Tuning a nanobody against a restriction endonuclease domain

The starting design is a 126-residue nanobody, modelled with its CDR2 and CDR3 loops against a restriction endonuclease domain-containing protein from Micromonosporaceae. Nothing here is measured in a lab: the structures and the effect of every replacement are computed predictions.

Target sequence: MTKMQLYAAARIEWYLLVEPDATDPTRITMWLFRLHGDHYVEHATAGPGQALVSAEPFSIDIATESLILKR

Starting nanobody: QVQLQESGGGLVAAGGSLRLSCAASGNISSLVLMGWYRQAPGKERELVASILGERGTLYADSVKGRFTISRDNAKNTVYLAMASLKPEDTAVYYCAAIDRPSSSTIRFDADSIDYWGQGTQVTVSS

Computed backbone of the complex, before any changes:
């Protein structure tokens, strides 16, 4: 069972998928998923150089490059 | 493996300010999210604010404009500056962190959190 199927069965209304590129982890894509019936729809997306912006589930404004952990 | 230490809670009059701190130690290099949740008596823990990565911030609508989350990566410390405090902000505030496991999926509910601090009480008197 996929994580998406598990989340839908558990009625998780919102989740964020963060995918770093396999060869360049500074290139990040984000998807904000919303539960619609028994499946998820893409409520908002952001690729490298973009920002994920949404008014729901609360005010979200996250630049993809701000998820790069610097040590 | 990861330990989170909160400080800065206390009693404050309505309209006042507090600054919470959370220092992280241990195997912290893979932490992708740090943030603050709170739990009022008889209620479930709810998101207050979080930082994803270096400066990706999220705020609950109930605190936006009044609370500010920030991160000092050199000290592995996250701060919550709380201003214009209201009696409804009274709660135990917990520092929270998510490790980056094999999946890059982040939920916003408390069940997704890998590490919790012990909590610090914030009490706002009317």
């Amino acid at each position: 069972m996929t994580k998406m199927q598990l989340y839908a069965a558990a009625r998780i209304e919102w989740y964020l998928l963060v995918e770093p590129d396999a060869t360049d982890p500074t290139r990040i894509t984000m998807w904000l998923f919303r539960l619609h019936g028994d499946h998820y729809v893409e409520h908002a997306t952001a690729g490298p150089g973009q920002a994920l912006v949404s008014a729901e589930p609360f005010s979200i404004d996250i630049a993809t490059e701000s998820l790069i952990l610097k040590r | 493996q990861v330990q989170l230490q909160e400080s800065g809670g206390g009693l404050v009059a309505a309209g006042g300010s507090l600054r919470l701190s959370c220092a992280a130690s241990g195997n912290i290099s893979s932490l992708v999210l740090m943030g603050w949740y709170r739990q009022a008596p008889g209620k479930e823990r709810e998101l207050v604010a979080s930082i994803l990565g270096e400066r990706g911030t999220l705020y609950a609508d109930s605190v936006k404009g009044r609370f500010t989350i920030s991160r000092d990566n050199a000290k592995n410390t996250v701060y919550l500056a709380m201003a214009s405090l209201k009696p409804e902000d009274t709660a135990v505030y917990y520092c929270a962190a998510i490790d980056r496991p094999s999946s890059s999926t982040i939920r916003f509910d408390a069940d997704s959190i890998d590490y919790w601090g012990q909590g610090t009480q914030v009490t706002v008197s009317s």

Numbering runs sequentially along each chain, with no antibody scheme. In CDR3, the binder's Ser104 and Ile106 form backbone hydrogen bonds with Val18 and Leu16 on a target strand. CDR2 lies along the target's short helix at Ser66 and Leu67, and the binder's Glu54 makes a salt bridge to target Lys70. Several binder side chains gather around target Phe58.

Each candidate is compared with the parent sequence, meaning the best design so far. Replacements always refer to binder residues.

The first candidate is Phe108Val, in CDR3, where the phenylalanine rests against the target's Leu16 and Phe58. Predicted affinity after this replacement stands far below that of the parent sequence. No reliable binding pose emerges. Valine is hydrophobic too, but probably too short to cover the same surface.

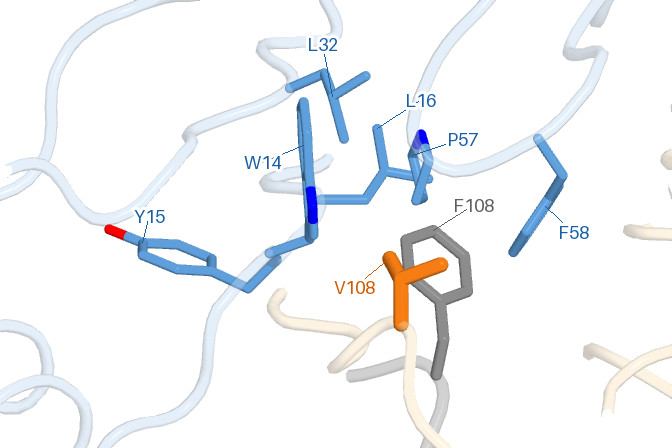
Phe108Val near target Leu16 and Phe58, with the old side chain in gray, the new one in orange and target residues in blue. Only one of the repeated predictions is pictured each time, with dashes for its possible hydrogen bonds; some don't hold up in repeat predictions, and the text doesn't count them.

Arg107His changes the neighboring residue, which lies against the target's Tyr7 and Ile12. The variant's predicted affinity decreases, and its placement on the target becomes uncertain. Arginine has a long, partly nonpolar stalk, and the compact histidine ring may be unable to match its reach.

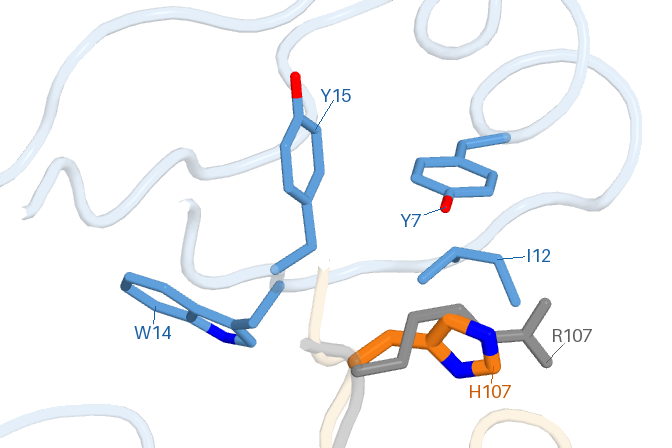
Arg107His with target Tyr7, Ile12, Trp14 and Tyr15.

Asp109Trp replaces a CDR3 aspartate that only grazes target Ile12. This form of the binder is predicted to grip the target far less tightly, with no dependable pose. So slight a contact does not explain the result, though the bulky ring might crowd the interface or reshape the loop.

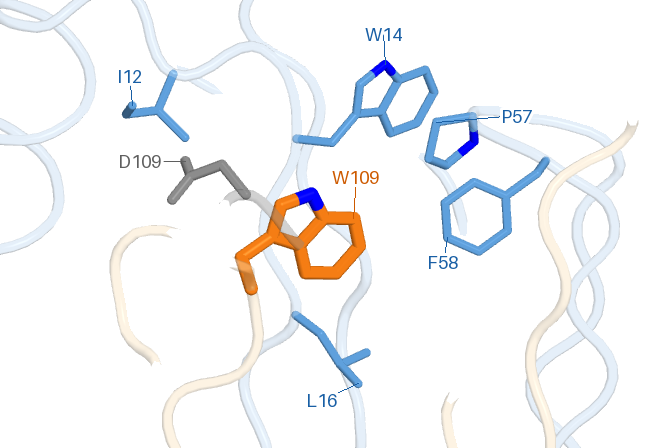
Asp109Trp laid onto the earlier design's pose, near target Ile12 and Trp14.

Phe108Tyr adds a hydroxyl to the ring that meets the target's Leu16 and Phe58. In the prediction, the binder bearing it underperforms the parent sequence by a wide margin and finds no settled position. The hydroxyl needs both room and a hydrogen-bond partner, and this nonpolar patch may offer neither.

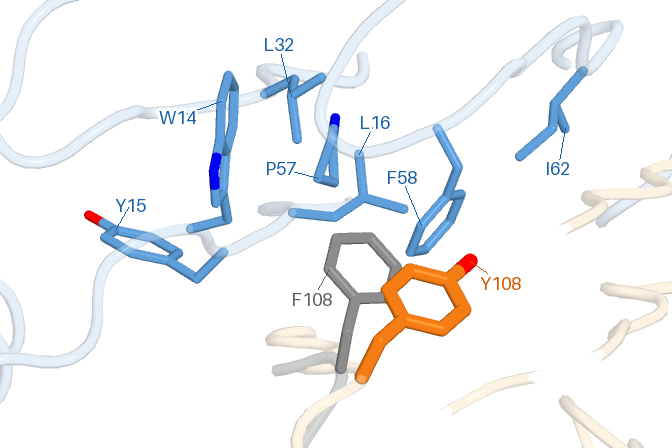
Phe108Tyr among target Trp14, Leu16, Leu32 and Phe58.

Ile106Lys alters a CDR3 residue that touches target Leu16 with its side chain and hydrogen-bonds to it through the backbone. Computed affinity stands far below that of the parent sequence, and the pose is unresolved. Putting a charge against a leucine is likely costly, and lysine also lacks the branching that helps isoleucine hold a strand shape.

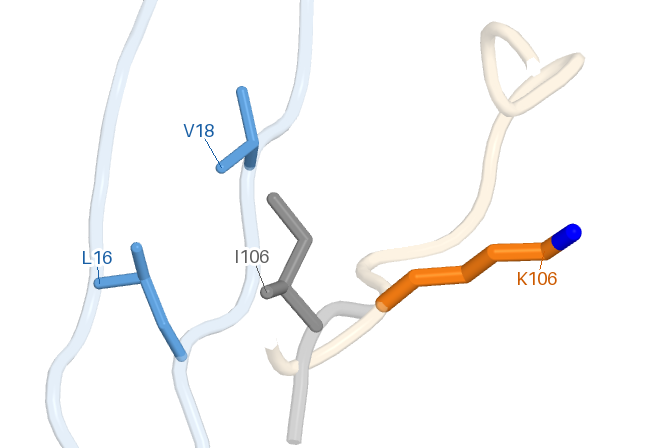
Ile106Lys laid onto the earlier design's pose, beside target Leu16 and Val18.

Ile106Met puts an uncharged, flexible side chain at the same contact with target Leu16. Predicted affinity decreases, though less than with lysine, and again there is no trustworthy pose. Being hydrophobic seems to be only part of the job here, with isoleucine's stiff, branched shape supplying the rest.

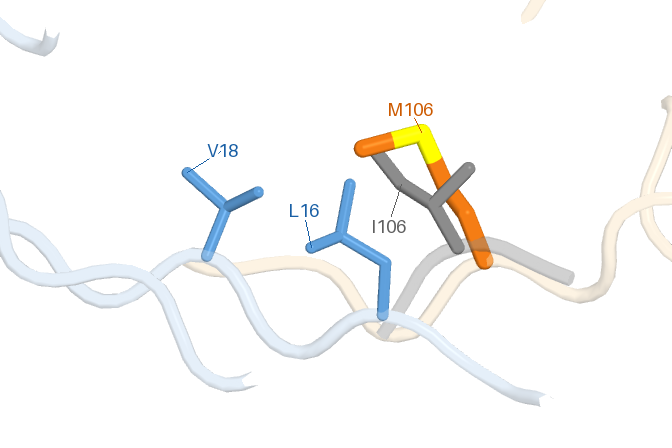
Ile106Met beside target Leu16 and Val18.

Leu52Ile moves to CDR2, where the leucine leans on target Leu67. This form is predicted to grip the target more tightly, and it becomes the parent sequence. The isoleucine reaches both Ile62 and Leu67 on the target. The binder's Thr57 and Tyr59 gain backbone hydrogen bonds to target Asp61 and Ser59, and its Phe108 picks up target Tyr15. A few contacts go, including the hydrogen bond from binder Gly56 to target Ser66. Branching closer to the backbone may let CDR2 settle into better alignment with the target strand.

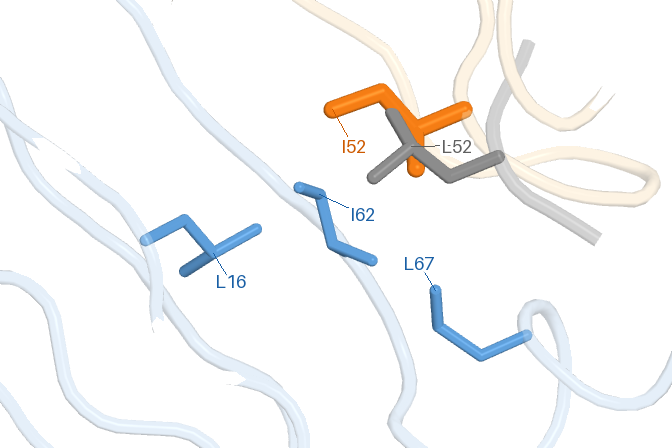
Leu52Ile with target Leu16, Ile62 and Leu67.

Ile52Pro replaces that new isoleucine, which spans the target's Ile62 and Leu67. The binder bearing proline is predicted to underperform the parent sequence badly. It keeps the Ile62 contact but loses Leu67, and binder Phe108 lets go of target Tyr15 and Leu32. Binder Glu54 gains a salt bridge to target Lys70, and binder Leu58 meets target Ile60, but these apparently cannot offset a shorter side chain and a constrained backbone.

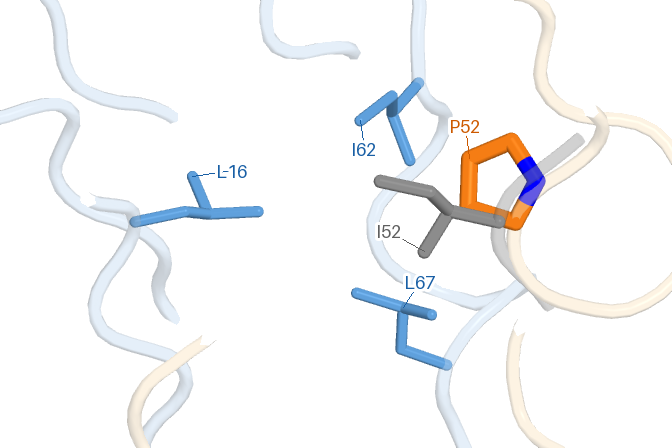
Ile52Pro with target Leu16, Ile62 and Leu67.

Phe108Met returns to the CDR3 ring, which in the current parent touches the target's Trp14, Tyr15, Leu32 and Phe58. Modelled affinity stands far below that of the parent sequence, with no convincing pose. Methionine has hydrophobic bulk but no flat face, which may matter among so many aromatic neighbors.

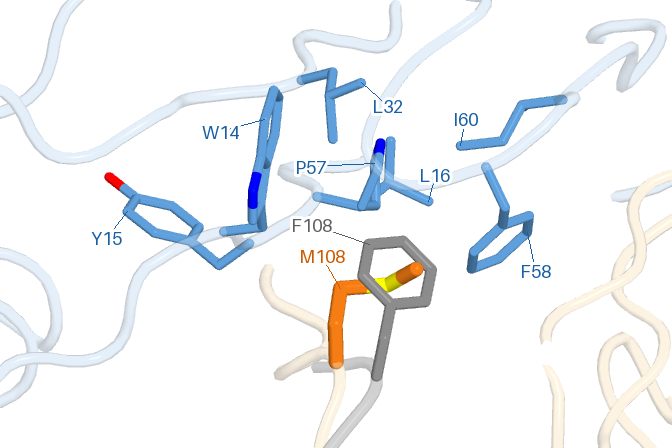
Phe108Met among target Trp14, Tyr15, Leu32 and Phe58.

Gly56Trp places the largest side chain at a CDR2 glycine that brushes the target's Asp61, Ile62 and Ser66. Predicted affinity decreases sharply, and the binder has no clear placement. There may be no space for the ring, or the loop may need a backbone bend that glycine makes easily.

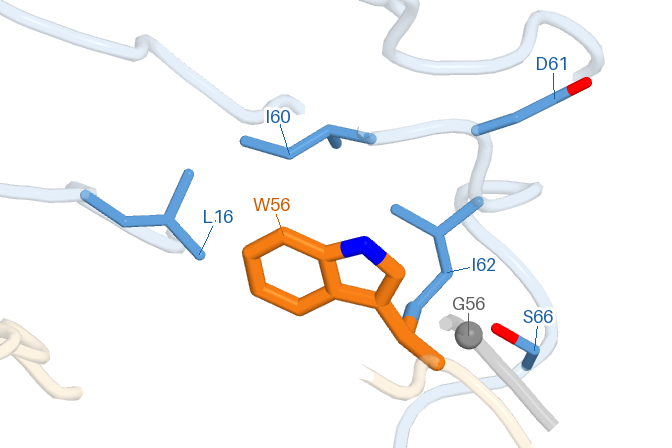
Gly56Trp near target Asp61, Ile62 and Ser66.

Val32Thr, in CDR1, exchanges a methyl group for a hydroxyl on a side chain touching target Leu69. This form is predicted to grip the target about as tightly as the parent sequence, which stays in place. The threonine makes no consistent target contact, while binder Glu54 gains a salt bridge to target Lys70. Either the Leu69 contact is worth little or the two changes roughly cancel.

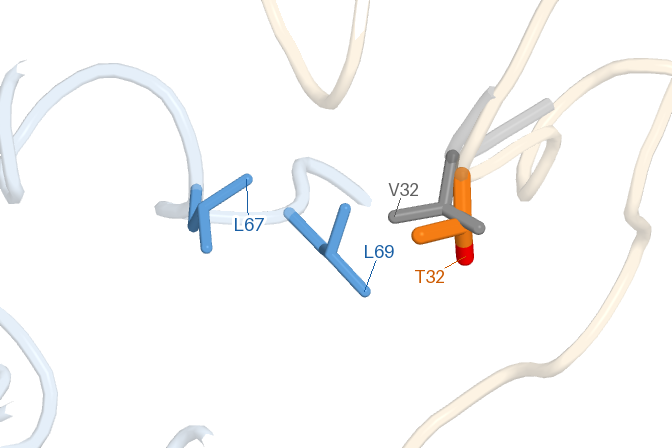
Val32Thr near target Leu67 and Leu69.

Gly53Ser adds a small polar side chain where CDR2 passes lightly over the target's Ser66, Leu67 and Leu69. In the prediction, the binder bearing it falls far short of the parent sequence and lacks a reliable pose. If even serine is too much, the glycine may be providing close clearance or an unusual backbone angle.

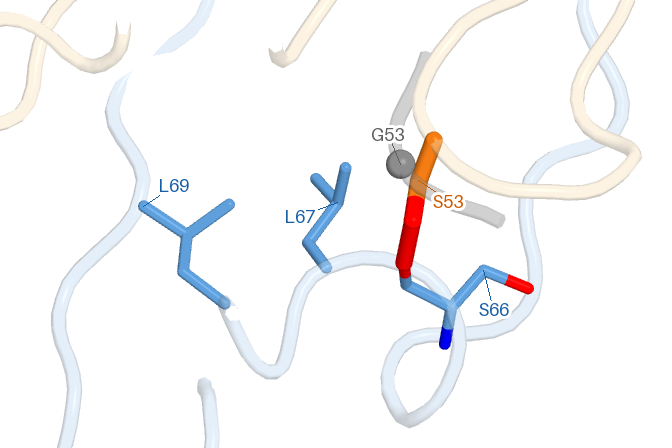
Gly53Ser near target Ser66, Leu67 and Leu69.

Phe108Tyr comes up again, now on the parent carrying Ile52, where the ring contacts the target's Trp14, Tyr15, Leu32 and Phe58. Predicted affinity stands far below that of the parent sequence, and the pose is once more uncertain. Together with valine and methionine, this suggests that the site needs a flat ring with no polar tip.

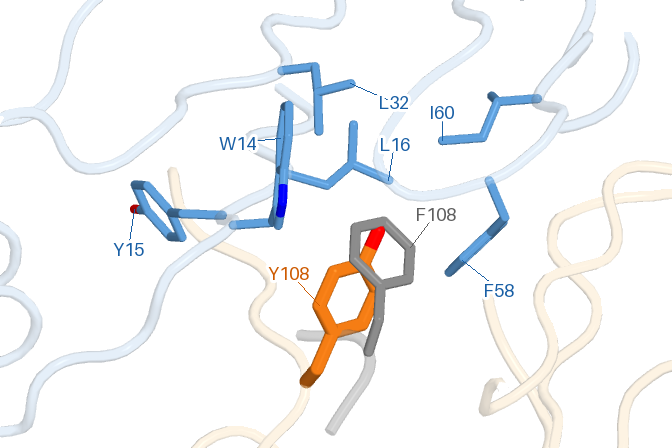
Phe108Tyr among target Trp14, Tyr15, Leu32 and Phe58.

Gly53Leu offers a hydrophobic side chain at the glycine skimming the target's Ser66, Leu67 and Leu69. The variant's computed affinity decreases steeply, leaving no credible pose. Since polar serine and nonpolar leucine both fare so poorly, the difficulty is probably having a side chain here at all.

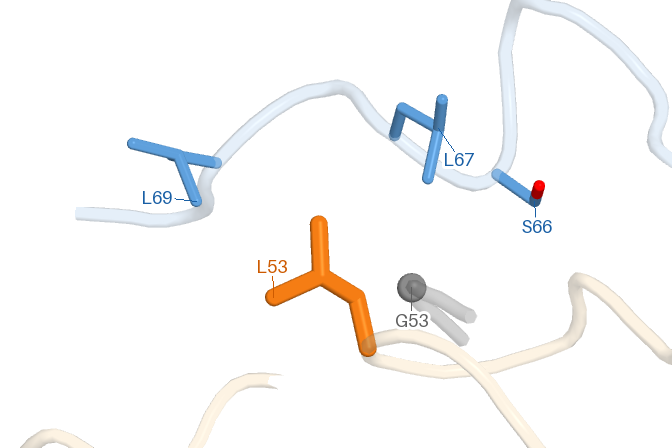
Gly53Leu near target Ser66, Leu67 and Leu69.

Ile52Thr keeps the branch next to the backbone but makes the residue against target Ile62 and Leu67 smaller and polar. This form is predicted to grip far less tightly, and its position on the target is unclear. Branching alone is evidently insufficient. Leucine and isoleucine both supply nonpolar bulk that threonine and proline probably cannot match.

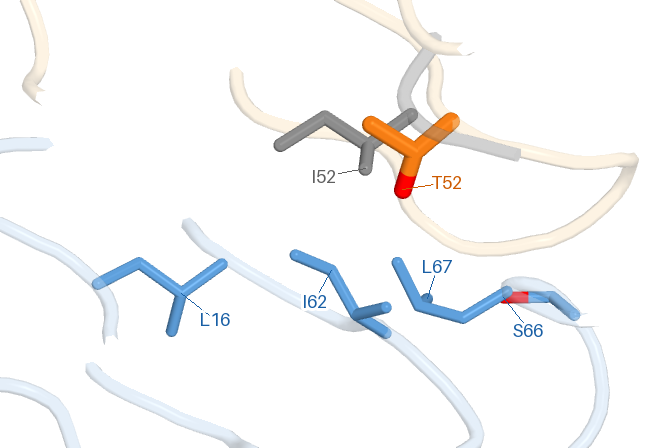
Ile52Thr laid onto the earlier design's pose, near target Ile62 and Leu67.

Arg107Asp reverses the charge of the CDR3 residue lying along the target's Tyr7 and Ile12. The binder bearing it is predicted to underperform the parent sequence greatly, and no firm pose appears. Aspartate loses arginine's reach and would bring a negative charge close to a largely nonpolar surface.

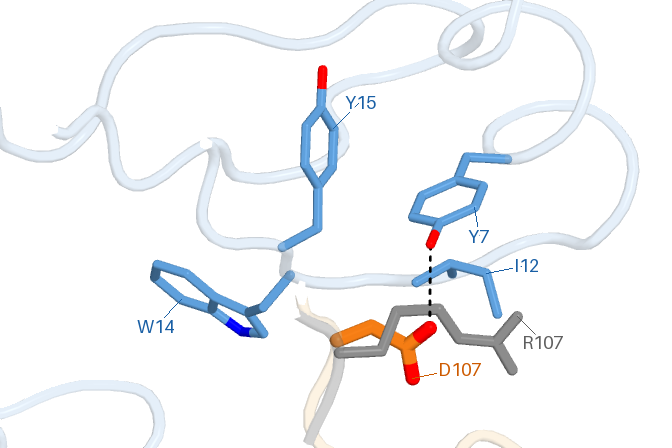
Arg107Asp with target Tyr7, Ile12, Trp14 and Tyr15.

Arg107Ser puts a small, neutral residue at that same contact with target Tyr7 and Ile12. Predicted affinity stands below that of the parent sequence. Serine still touches Tyr7 but not Ile12. Binder Leu58 also loses target Ile62, and binder Phe108 loses target Leu32. All three replacements at this position are shorter than arginine, so length probably matters, with aspartate's charge a possible further penalty.

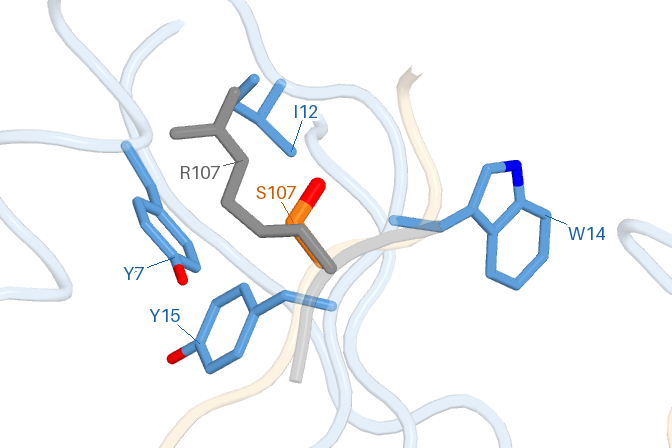
Arg107Ser with target Tyr7, Ile12, Trp14 and Tyr15.

Arg55Ser shortens a CDR2 arginine that rests on target Ser66. The variant's predicted affinity increases greatly, and the replacement is kept. The new serine hydrogen-bonds to target Ser66, binder Glu54 closes against that same residue, and binder Arg100 gains a hydrogen bond to the backbone of target Leu67. Binder Leu58 shifts from target Ile62 to Ile60, while binder Phe108 gives up target Tyr15 and Leu32. A short polar side chain likely lets the loop sit snugly against the helix, trading a loose contact for a directed bond.

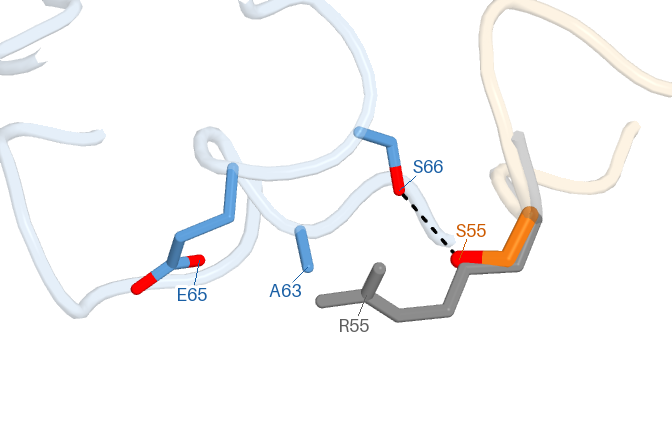
Arg55Ser near target Ala63, Glu65 and Ser66.

The best design overall is Leu52Ile+Arg55Ser. Its predicted binding is far better than that of the starting design, although the modelled interface is only moderately confident.

Final nanobody: QVQLQESGGGLVAAGGSLRLSCAASGNISSLVLMGWYRQAPGKERELVASIIGESGTLYADSVKGRFTISRDNAKNTVYLAMASLKPEDTAVYYCAAIDRPSSSTIRFDADSIDYWGQGTQVTVSS

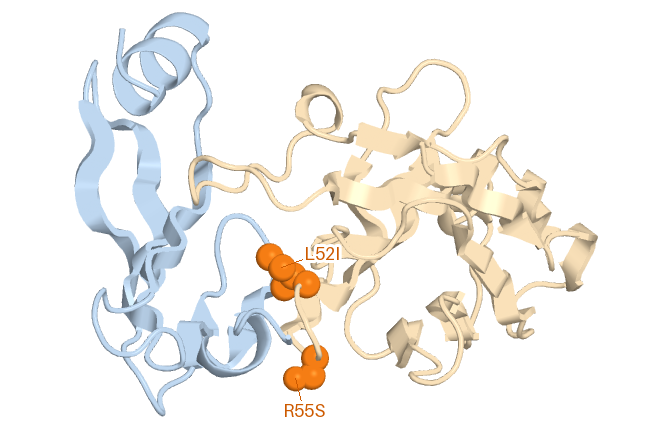
The whole final complex, with the target in pale blue, the binder in pale orange and the side chains from Leu52Ile+Arg55Ser as orange spheres.

The predictions favor a binder that pairs its backbone with two target strands, through CDR3 at Leu16 and Val18 and through CDR2 at Ser59 and Asp61. In CDR3, they favor branched, hydrophobic Ile106 against target Leu16, long Arg107 across target Tyr7 and Ile12, and the plain aromatic ring of Phe108 against target Leu16 and Phe58. In CDR2, they favor isoleucine at position 52 beside target Ile62, and small, polar serine at position 55 to bond with target Ser66. Binder position 32 accepts either valine or threonine.

The predictions argue against adding side chains at the binder's Gly53 or Gly56, or tryptophan at its position 109, even though all three make only slight contact with the target. They also disfavor smaller or polar residues at binder position 52, flexible or charged ones at 106, short or acidic ones at 107, and even close relatives of phenylalanine at 108.